Antibody replacements at a helix, strand and loop site on a DUF370 protein

A loop lysine is the most distinctive residue of this site on a DUF370 domain-containing protein from Isachenkonia alkalipeptolytica, meeting acidic side chains from both chains of an antibody Fv. All structures and binding outcomes described here are predicted by computation, and none comes from an assay.

Target sequence: MKKGYNSKIGGNPLYIHLGGNAIVSSRDLLYIFDVKAFHQSKVNRELLRKMEAAGRVVTLEKGKSRSVIFIKRKNQPITIYYSPITAFTLLRRRNQYK

Starting Fv: VH: QVQLQESGPGLVKPSETLSLTCTVSGGSISSSNSDWGWIRQPPGKGLEWIGSISNKGSTSYNPSLKSRVTISVDTSKNQFSLKMNSMTAADTAVYYCAREPTPTPNPDGPPVKGIFDYWGQGTLVTVSS VL: QSALTQPPSVSGAPGQRVAISCTGSSADDGYGTVIHWYQQLPRTAPKLLIYGEKRRASGVPDRFSGSQSGTSASLVITGLQPEDEADYFCQSYNYATDSTVFGTGTKVTVL

Numbering is sequential along each chain. Binder residues carry VH or VL, and unprefixed residues belong to the target. At the start, K62 forms salt bridges with VH D35 and VL D98 and a hydrogen bond with VH S60. VL Y95 rests against E52, V57 and Y82, while VL V34 and VL E53 meet the helix bearing R49. Each round is compared with the parent sequence, the best design up to that point.

Round 1, VH D35→G + VL Y93→R + VL D98→E, is predicted to weaken binding greatly. The replacements remove one carboxylate from K62, lengthen the side chain carrying the other, and put a positive charge where VL Y93 grazed T59. The variant cannot be placed reliably on the target. Disturbed pairing with K62 is a plausible cause, but no replacement is isolated.

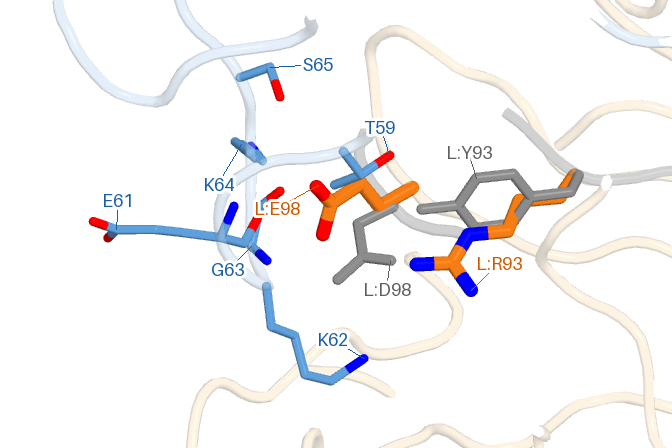
VL D98→E + VL Y93→R are overlaid on the earlier pose near T59 and E61 to S65, with old side chains gray, new ones orange and target residues blue. Only one of the repeated predictions is pictured each time, with dashes for its possible hydrogen bonds; a bond that most other predictions lack is treated as absent in the text.

Round 2 makes VH K113→E + VL Y95→H + VL D98→S and comes out far behind in the prediction. The Fv shifts, so that VH E113 pairs with R45, VL H95 hydrogen-bonds to R49 and VL S98 to K42. These contacts apparently cannot make up for the lost tyrosine packing and the bonds that VL D98 and VH S60 made to K62.

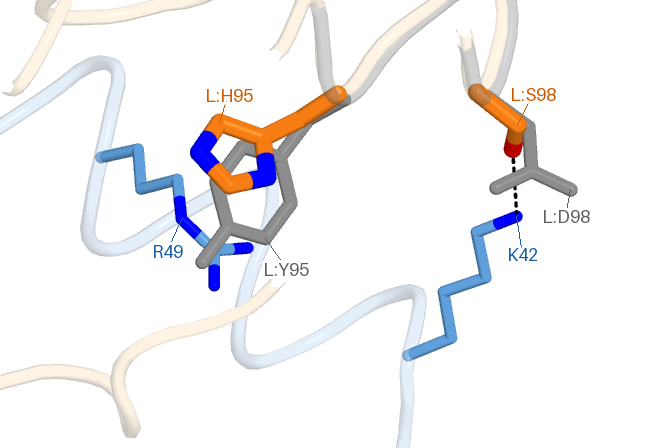
VL Y95→H + VL D98→S appear with K42 and R49, the old binder overlaid on the new pose.

In round 3, VL D98→T alone is predicted to weaken binding sharply. This CDR-L3 aspartate pairs with K62 and hydrogen-bonds to the G63 backbone. Threonine cannot supply the charge, and no dependable pose emerges, suggesting that this parent sequence relies on the salt bridge.

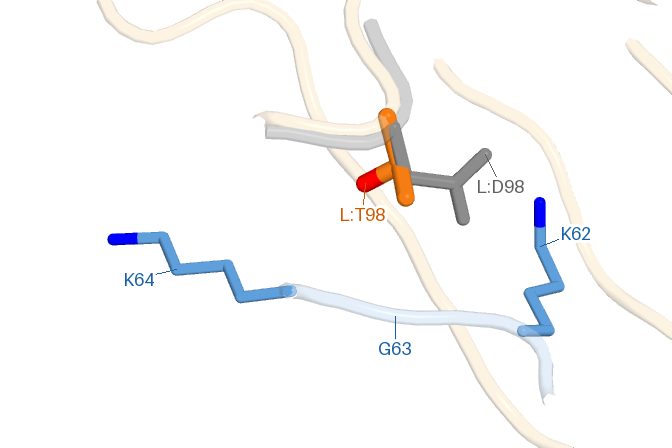
VL D98→T is overlaid on the earlier pose beside K62, G63 and K64.

Round 4, VH S60→A + VL S26→D + VL Y95→T, comes out behind in the prediction. VH A60 touches K62 but lacks the hydroxyl that bonded to it. VL T95 hydrogen-bonds to E52 and still meets Y82, but no longer reaches V57. Backbone hydrogen bonds from VL V34 to E52 and VL A96 to S65 also disappear, and a new salt bridge between VL D26 and K42 seems insufficient compensation.

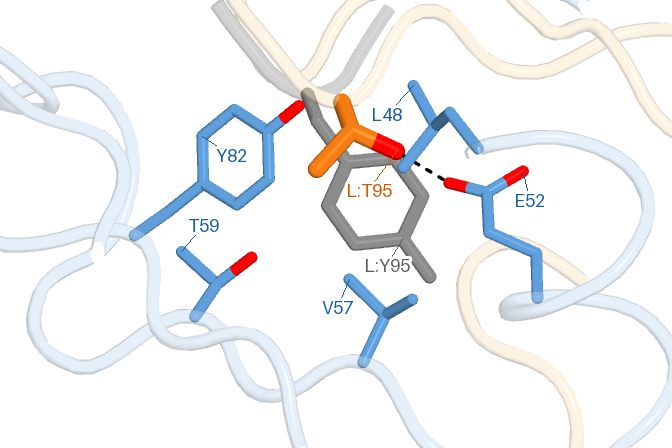
VL Y95→T is shown among L48, E52, V57, T59 and Y82.

Round 5 tests VH D35→Y, which is predicted to weaken binding greatly. The CDR-H1 aspartate lies against K62 and balances its charge. A bulky, neutral ring removes that pairing and may crowd the lysine, although the variant has no reliable pose in which to check this.

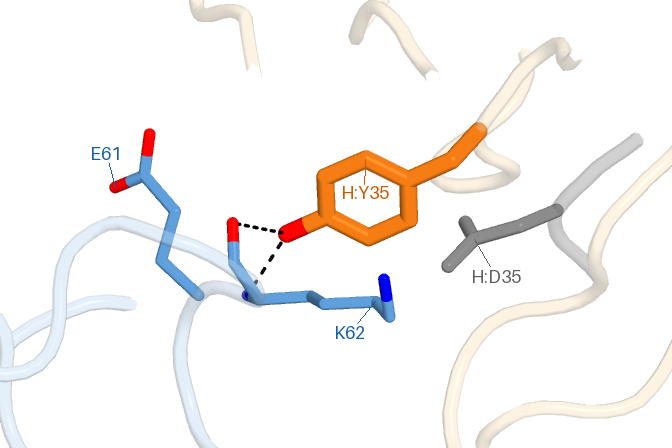
VH D35→Y is shown beside E61 and K62.

With VH K113→E + VL G30→D, round 6 falls far behind in the prediction. VH K113 sits near the like charge of K62, so reversing it looks chemically reasonable, and VL G30 has no lasting contact to lose. Yet the variant finds no convincing placement, and the old contacts do not explain why.

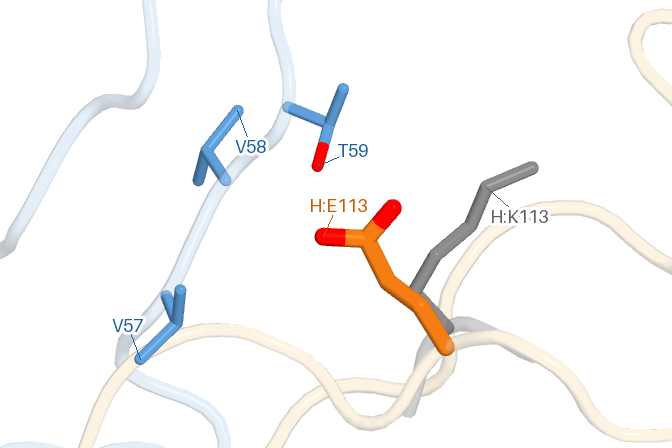
VH K113→E is overlaid on the earlier pose near V57, V58 and T59.

Round 7, VH I53→L + VH T59→V + VL S26→G, is predicted to weaken binding. The two CDR-H2 positions lose faint contacts with K62, as does the VL position with R45. VH E100 gains a salt bridge to K62 and some new packing appears, but VH S60, VL V34 and VL A96 lose their hydrogen bonds. Even peripheral residues may therefore help to align their neighbours.

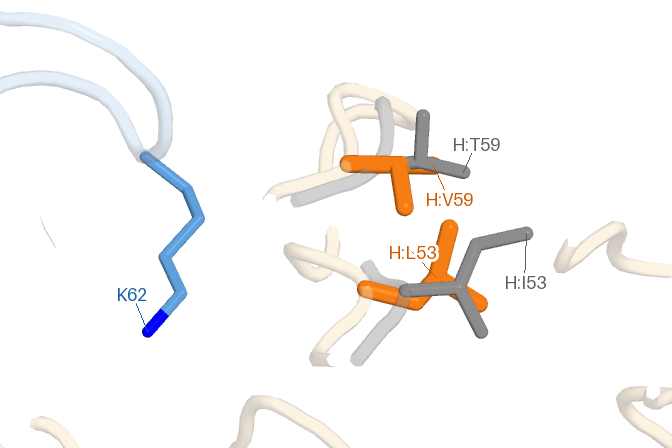
VH I53→L + VH T59→V are shown with K62.

Round 8, VH G109→K + VH P110→V, is predicted to strengthen binding and becomes the parent sequence. Neither CDR-H3 position holds a stable target contact before or after, so direct contacts do not explain the gain. Exchanging glycine and proline may alter the shapes the loop prefers.

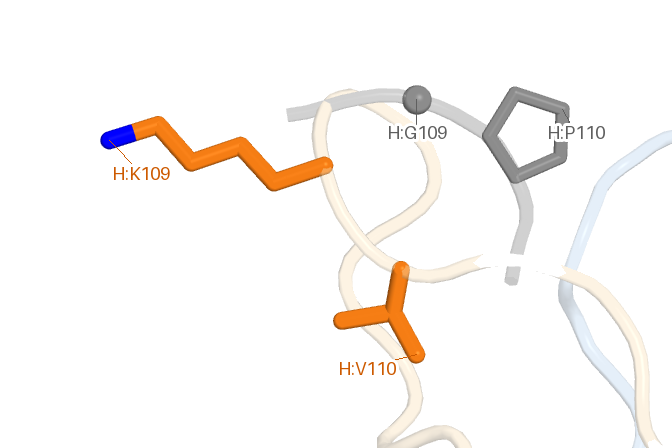
VH G109→K + VH P110→V are shown with the old binder overlaid on the new pose and no target residue near enough to draw.

In round 9, VH K113→W + VL G52→L comes out behind in the prediction. The tryptophan lies against V57 and V58, and the CDR-L2 leucine against E52. However, VH V112 leaves E52 and VH S60 loses its hydrogen bond to K62, so the added bulk appears to displace useful contacts.

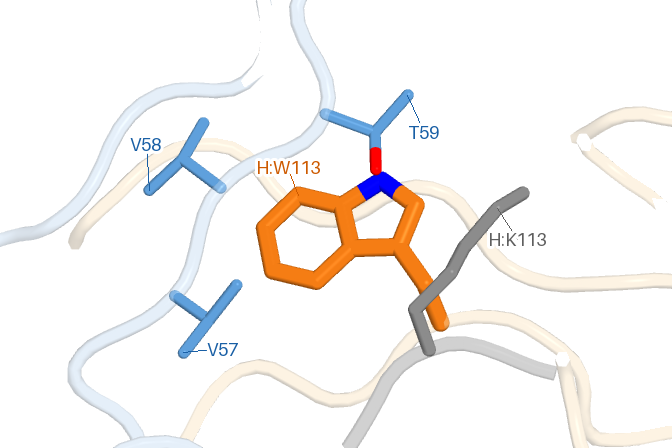
VH K113→W is shown beside V57, V58 and T59.

Round 10 introduces VH S58→W + VL Y95→L and is predicted to weaken binding considerably. VH W58 touches K62, as the serine did. VL L95 fits against L48, V57 and Y82 but gives up the packing and hydrogen bond that tyrosine makes with E52 in this parent sequence. VL V34 and VL A96 again lose backbone bonds. Hydrophobic contact alone may not satisfy this partly polar patch, though the tryptophan could share the blame.

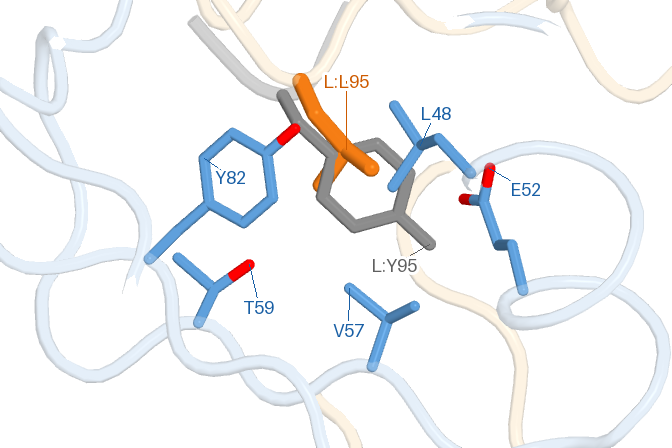
VL Y95→L is shown among L48, E52, V57, T59 and Y82.

Round 11, VL Y95→I + VL A96→G + VL D98→N, comes out far behind in the prediction. Together these CDR-L3 replacements remove the aromatic ring, add flexibility where the backbone bonds to S65, and neutralize a partner of K62. With no trustworthy pose, and all three made at once, their effects cannot be separated.

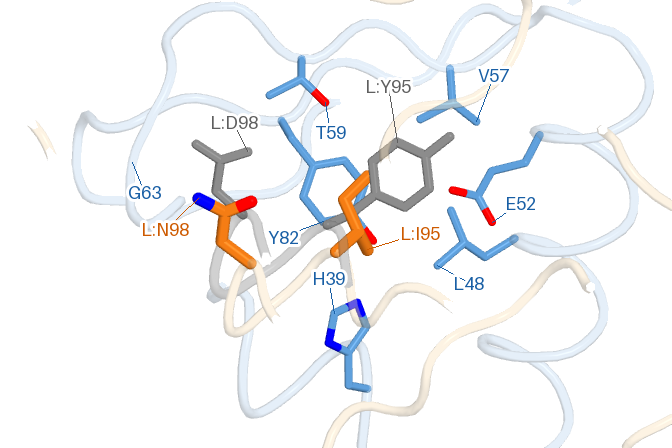
VL Y95→I + VL D98→N are shown with H39, L48, E52, V57, T59, G63 and Y82.

In round 12, VL Y31→R leaves predicted binding about unchanged and is not kept. A glancing contact with H39 gives way to an equally faint one with R45, consistent with this CDR-L1 side chain contributing little in the current pose.

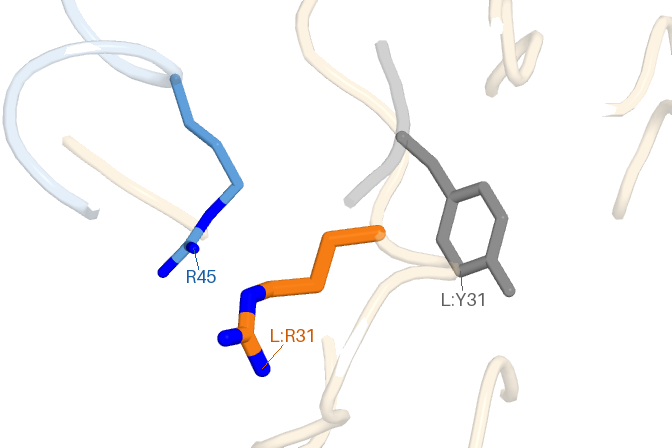
VL Y31→R is shown near R45.

Round 13 makes VL G32→I, comes out ahead in the prediction and is carried forward. The glycine only brushes L48 and E52 in the parent sequence, and the isoleucine has no persistent target contact. The benefit is presumably indirect, perhaps because a branched residue restricts CDR-L1. In keeping with that, the neighbouring VL Y31 now settles against H39.

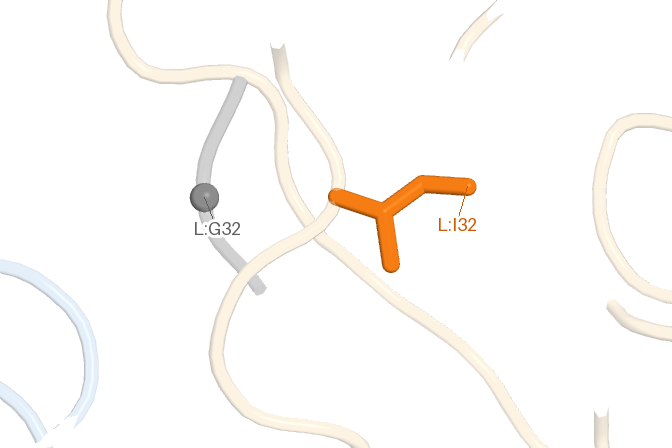
VL G32→I is shown with the old binder overlaid on the new pose and no target residue within drawing range.

Round 14, VL Y31→P + VL R55→A + VL A96→N, is predicted to weaken binding greatly. VL A55 cannot reproduce the arginine's hydrogen bond to the A53 backbone, and VL N96 trades the backbone bond with S65 for marginal contacts. The Fv shifts, and although VL P31 meets H39 and R45, VL G30 loses its backbone bond to H39. The lost hydrogen bonds probably outweigh the new packing.

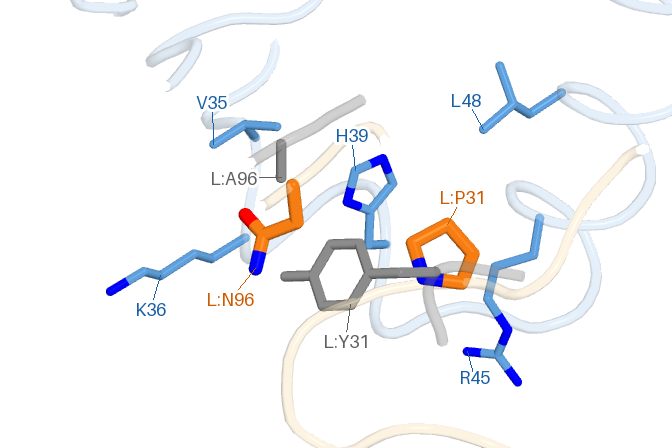
VL Y31→P + VL A96→N are shown with V35, K36, H39, R45 and L48.

Round 15, VH N106→K + VH P111→E + VL G30→D, is predicted to strengthen binding and becomes the parent sequence. VL D30 exchanges the glycine's bond to H39 for a salt bridge, a backbone hydrogen bond and packing with R45. VH K106 makes no lasting contact and VH E111 eases away from G55, while VH P105 gains R56 and VH V110 gains A54. The R45 pairing is an attractive explanation, but it is not isolated, and the same aspartate belonged to the losing variant of round 6.

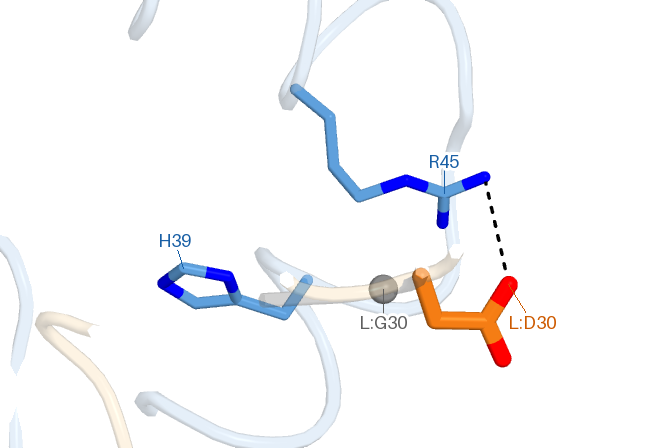
VL G30→D is shown with H39 and R45.

In round 16, VH N33→S + VH K113→D + VL D98→T comes out about level in the prediction and is not adopted. VL T98 keeps the bond to the G63 backbone but loses the K62 salt bridge, and VH S60 also loses its bond to K62. Meanwhile VH E100 pairs with K62, VH D113 hydrogen-bonds to the side chain and backbone of T59, and VH S33 stays out of contact. These gains may explain why the threonine is tolerated here, unlike in round 3, although the parent sequence also differs.

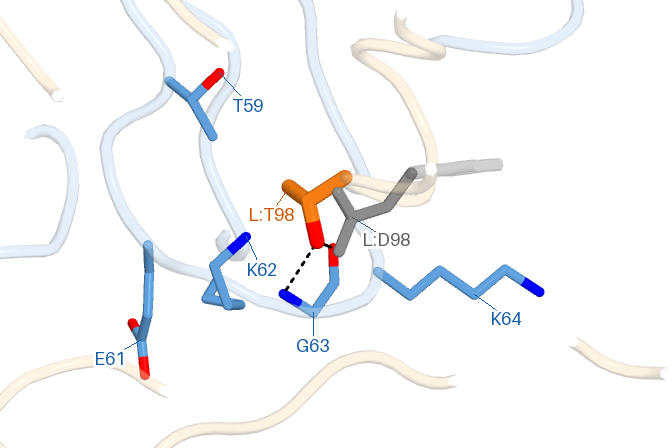
VL D98→T is shown with T59 and E61 to K64.

Round 17, VL T33→S + VL G52→Y, is predicted to weaken binding sharply. VL T33 lies against L48 and R49 and hydrogen-bonds to E52, whereas serine, lacking the methyl group, only skims the helix. VL Y52 reaches E52 and A53, but CDR-H3 loses packing with A54, R56 and T59 while gaining a backbone bond to G55. Either the lost helix contacts or the added bulk could be responsible.

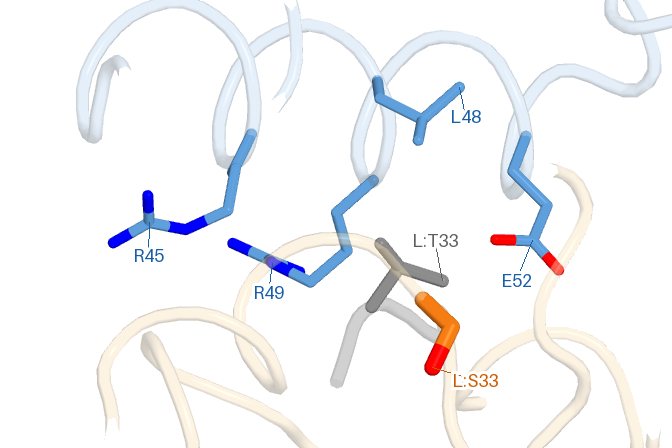
VL T33→S is shown with R45, L48, R49 and E52.

The best design overall is that of round 15, which comes out far ahead of the starting Fv in the prediction. It carries VH N106→K + VH G109→K + VH P110→V + VH P111→E + VL G30→D + VL G32→I.

Final Fv: VH: QVQLQESGPGLVKPSETLSLTCTVSGGSISSSNSDWGWIRQPPGKGLEWIGSISNKGSTSYNPSLKSRVTISVDTSKNQFSLKMNSMTAADTAVYYCAREPTPTPKPDKVEVKGIFDYWGQGTLVTVSS VL: QSALTQPPSVSGAPGQRVAISCTGSSADDDYITVIHWYQQLPRTAPKLLIYGEKRRASGVPDRFSGSQSGTSASLVITGLQPEDEADYFCQSYNYATDSTVFGTGTKVTVL

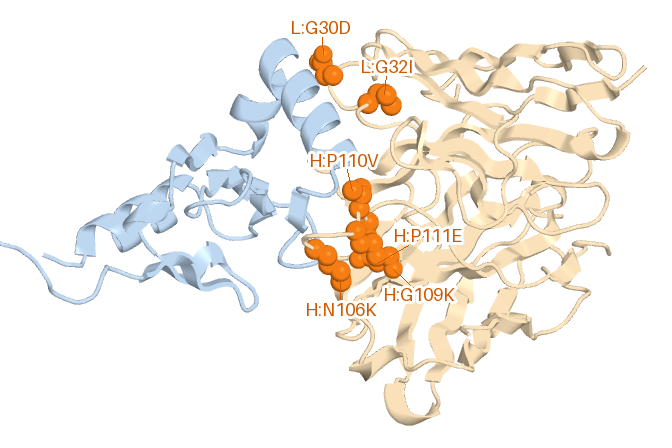
The final complex is shown with the target pale blue, the binder pale orange and side chains that differ from the start as orange spheres.

The predictions favor a binder that surrounds K62 with carboxylates and small polar side chains, here aspartates at VH 35 and VL 98 and serines at VH 54, 58 and 60. They favor tyrosine at VL 95 to span E52, V57 and Y82: every variant lacking it falls behind, though always with other replacements present. Along the helix, the preferred design sets the acids VL D30 and VL E53 against R45 and R49, uses the compact, branched VL T33 and VL V34 for packing and hydrogen bonds to E52, and reaches the A53 backbone with VL R55. CDR-H3 adds packing through VH P105, VH V110 and VH K113.

The predicted gains all involve replacing glycine or proline in CDR-H3 or CDR-L1 while keeping the residues around K62 and VL Y95. The predictions disfavor removing an acidic partner of K62 without a substitute, and combinations that put bulk at VL 52 or glutamate at VH 113. Above all, they favor new salt bridges and packing when the established contacts with the K62 loop and the E52 helix remain largely in place.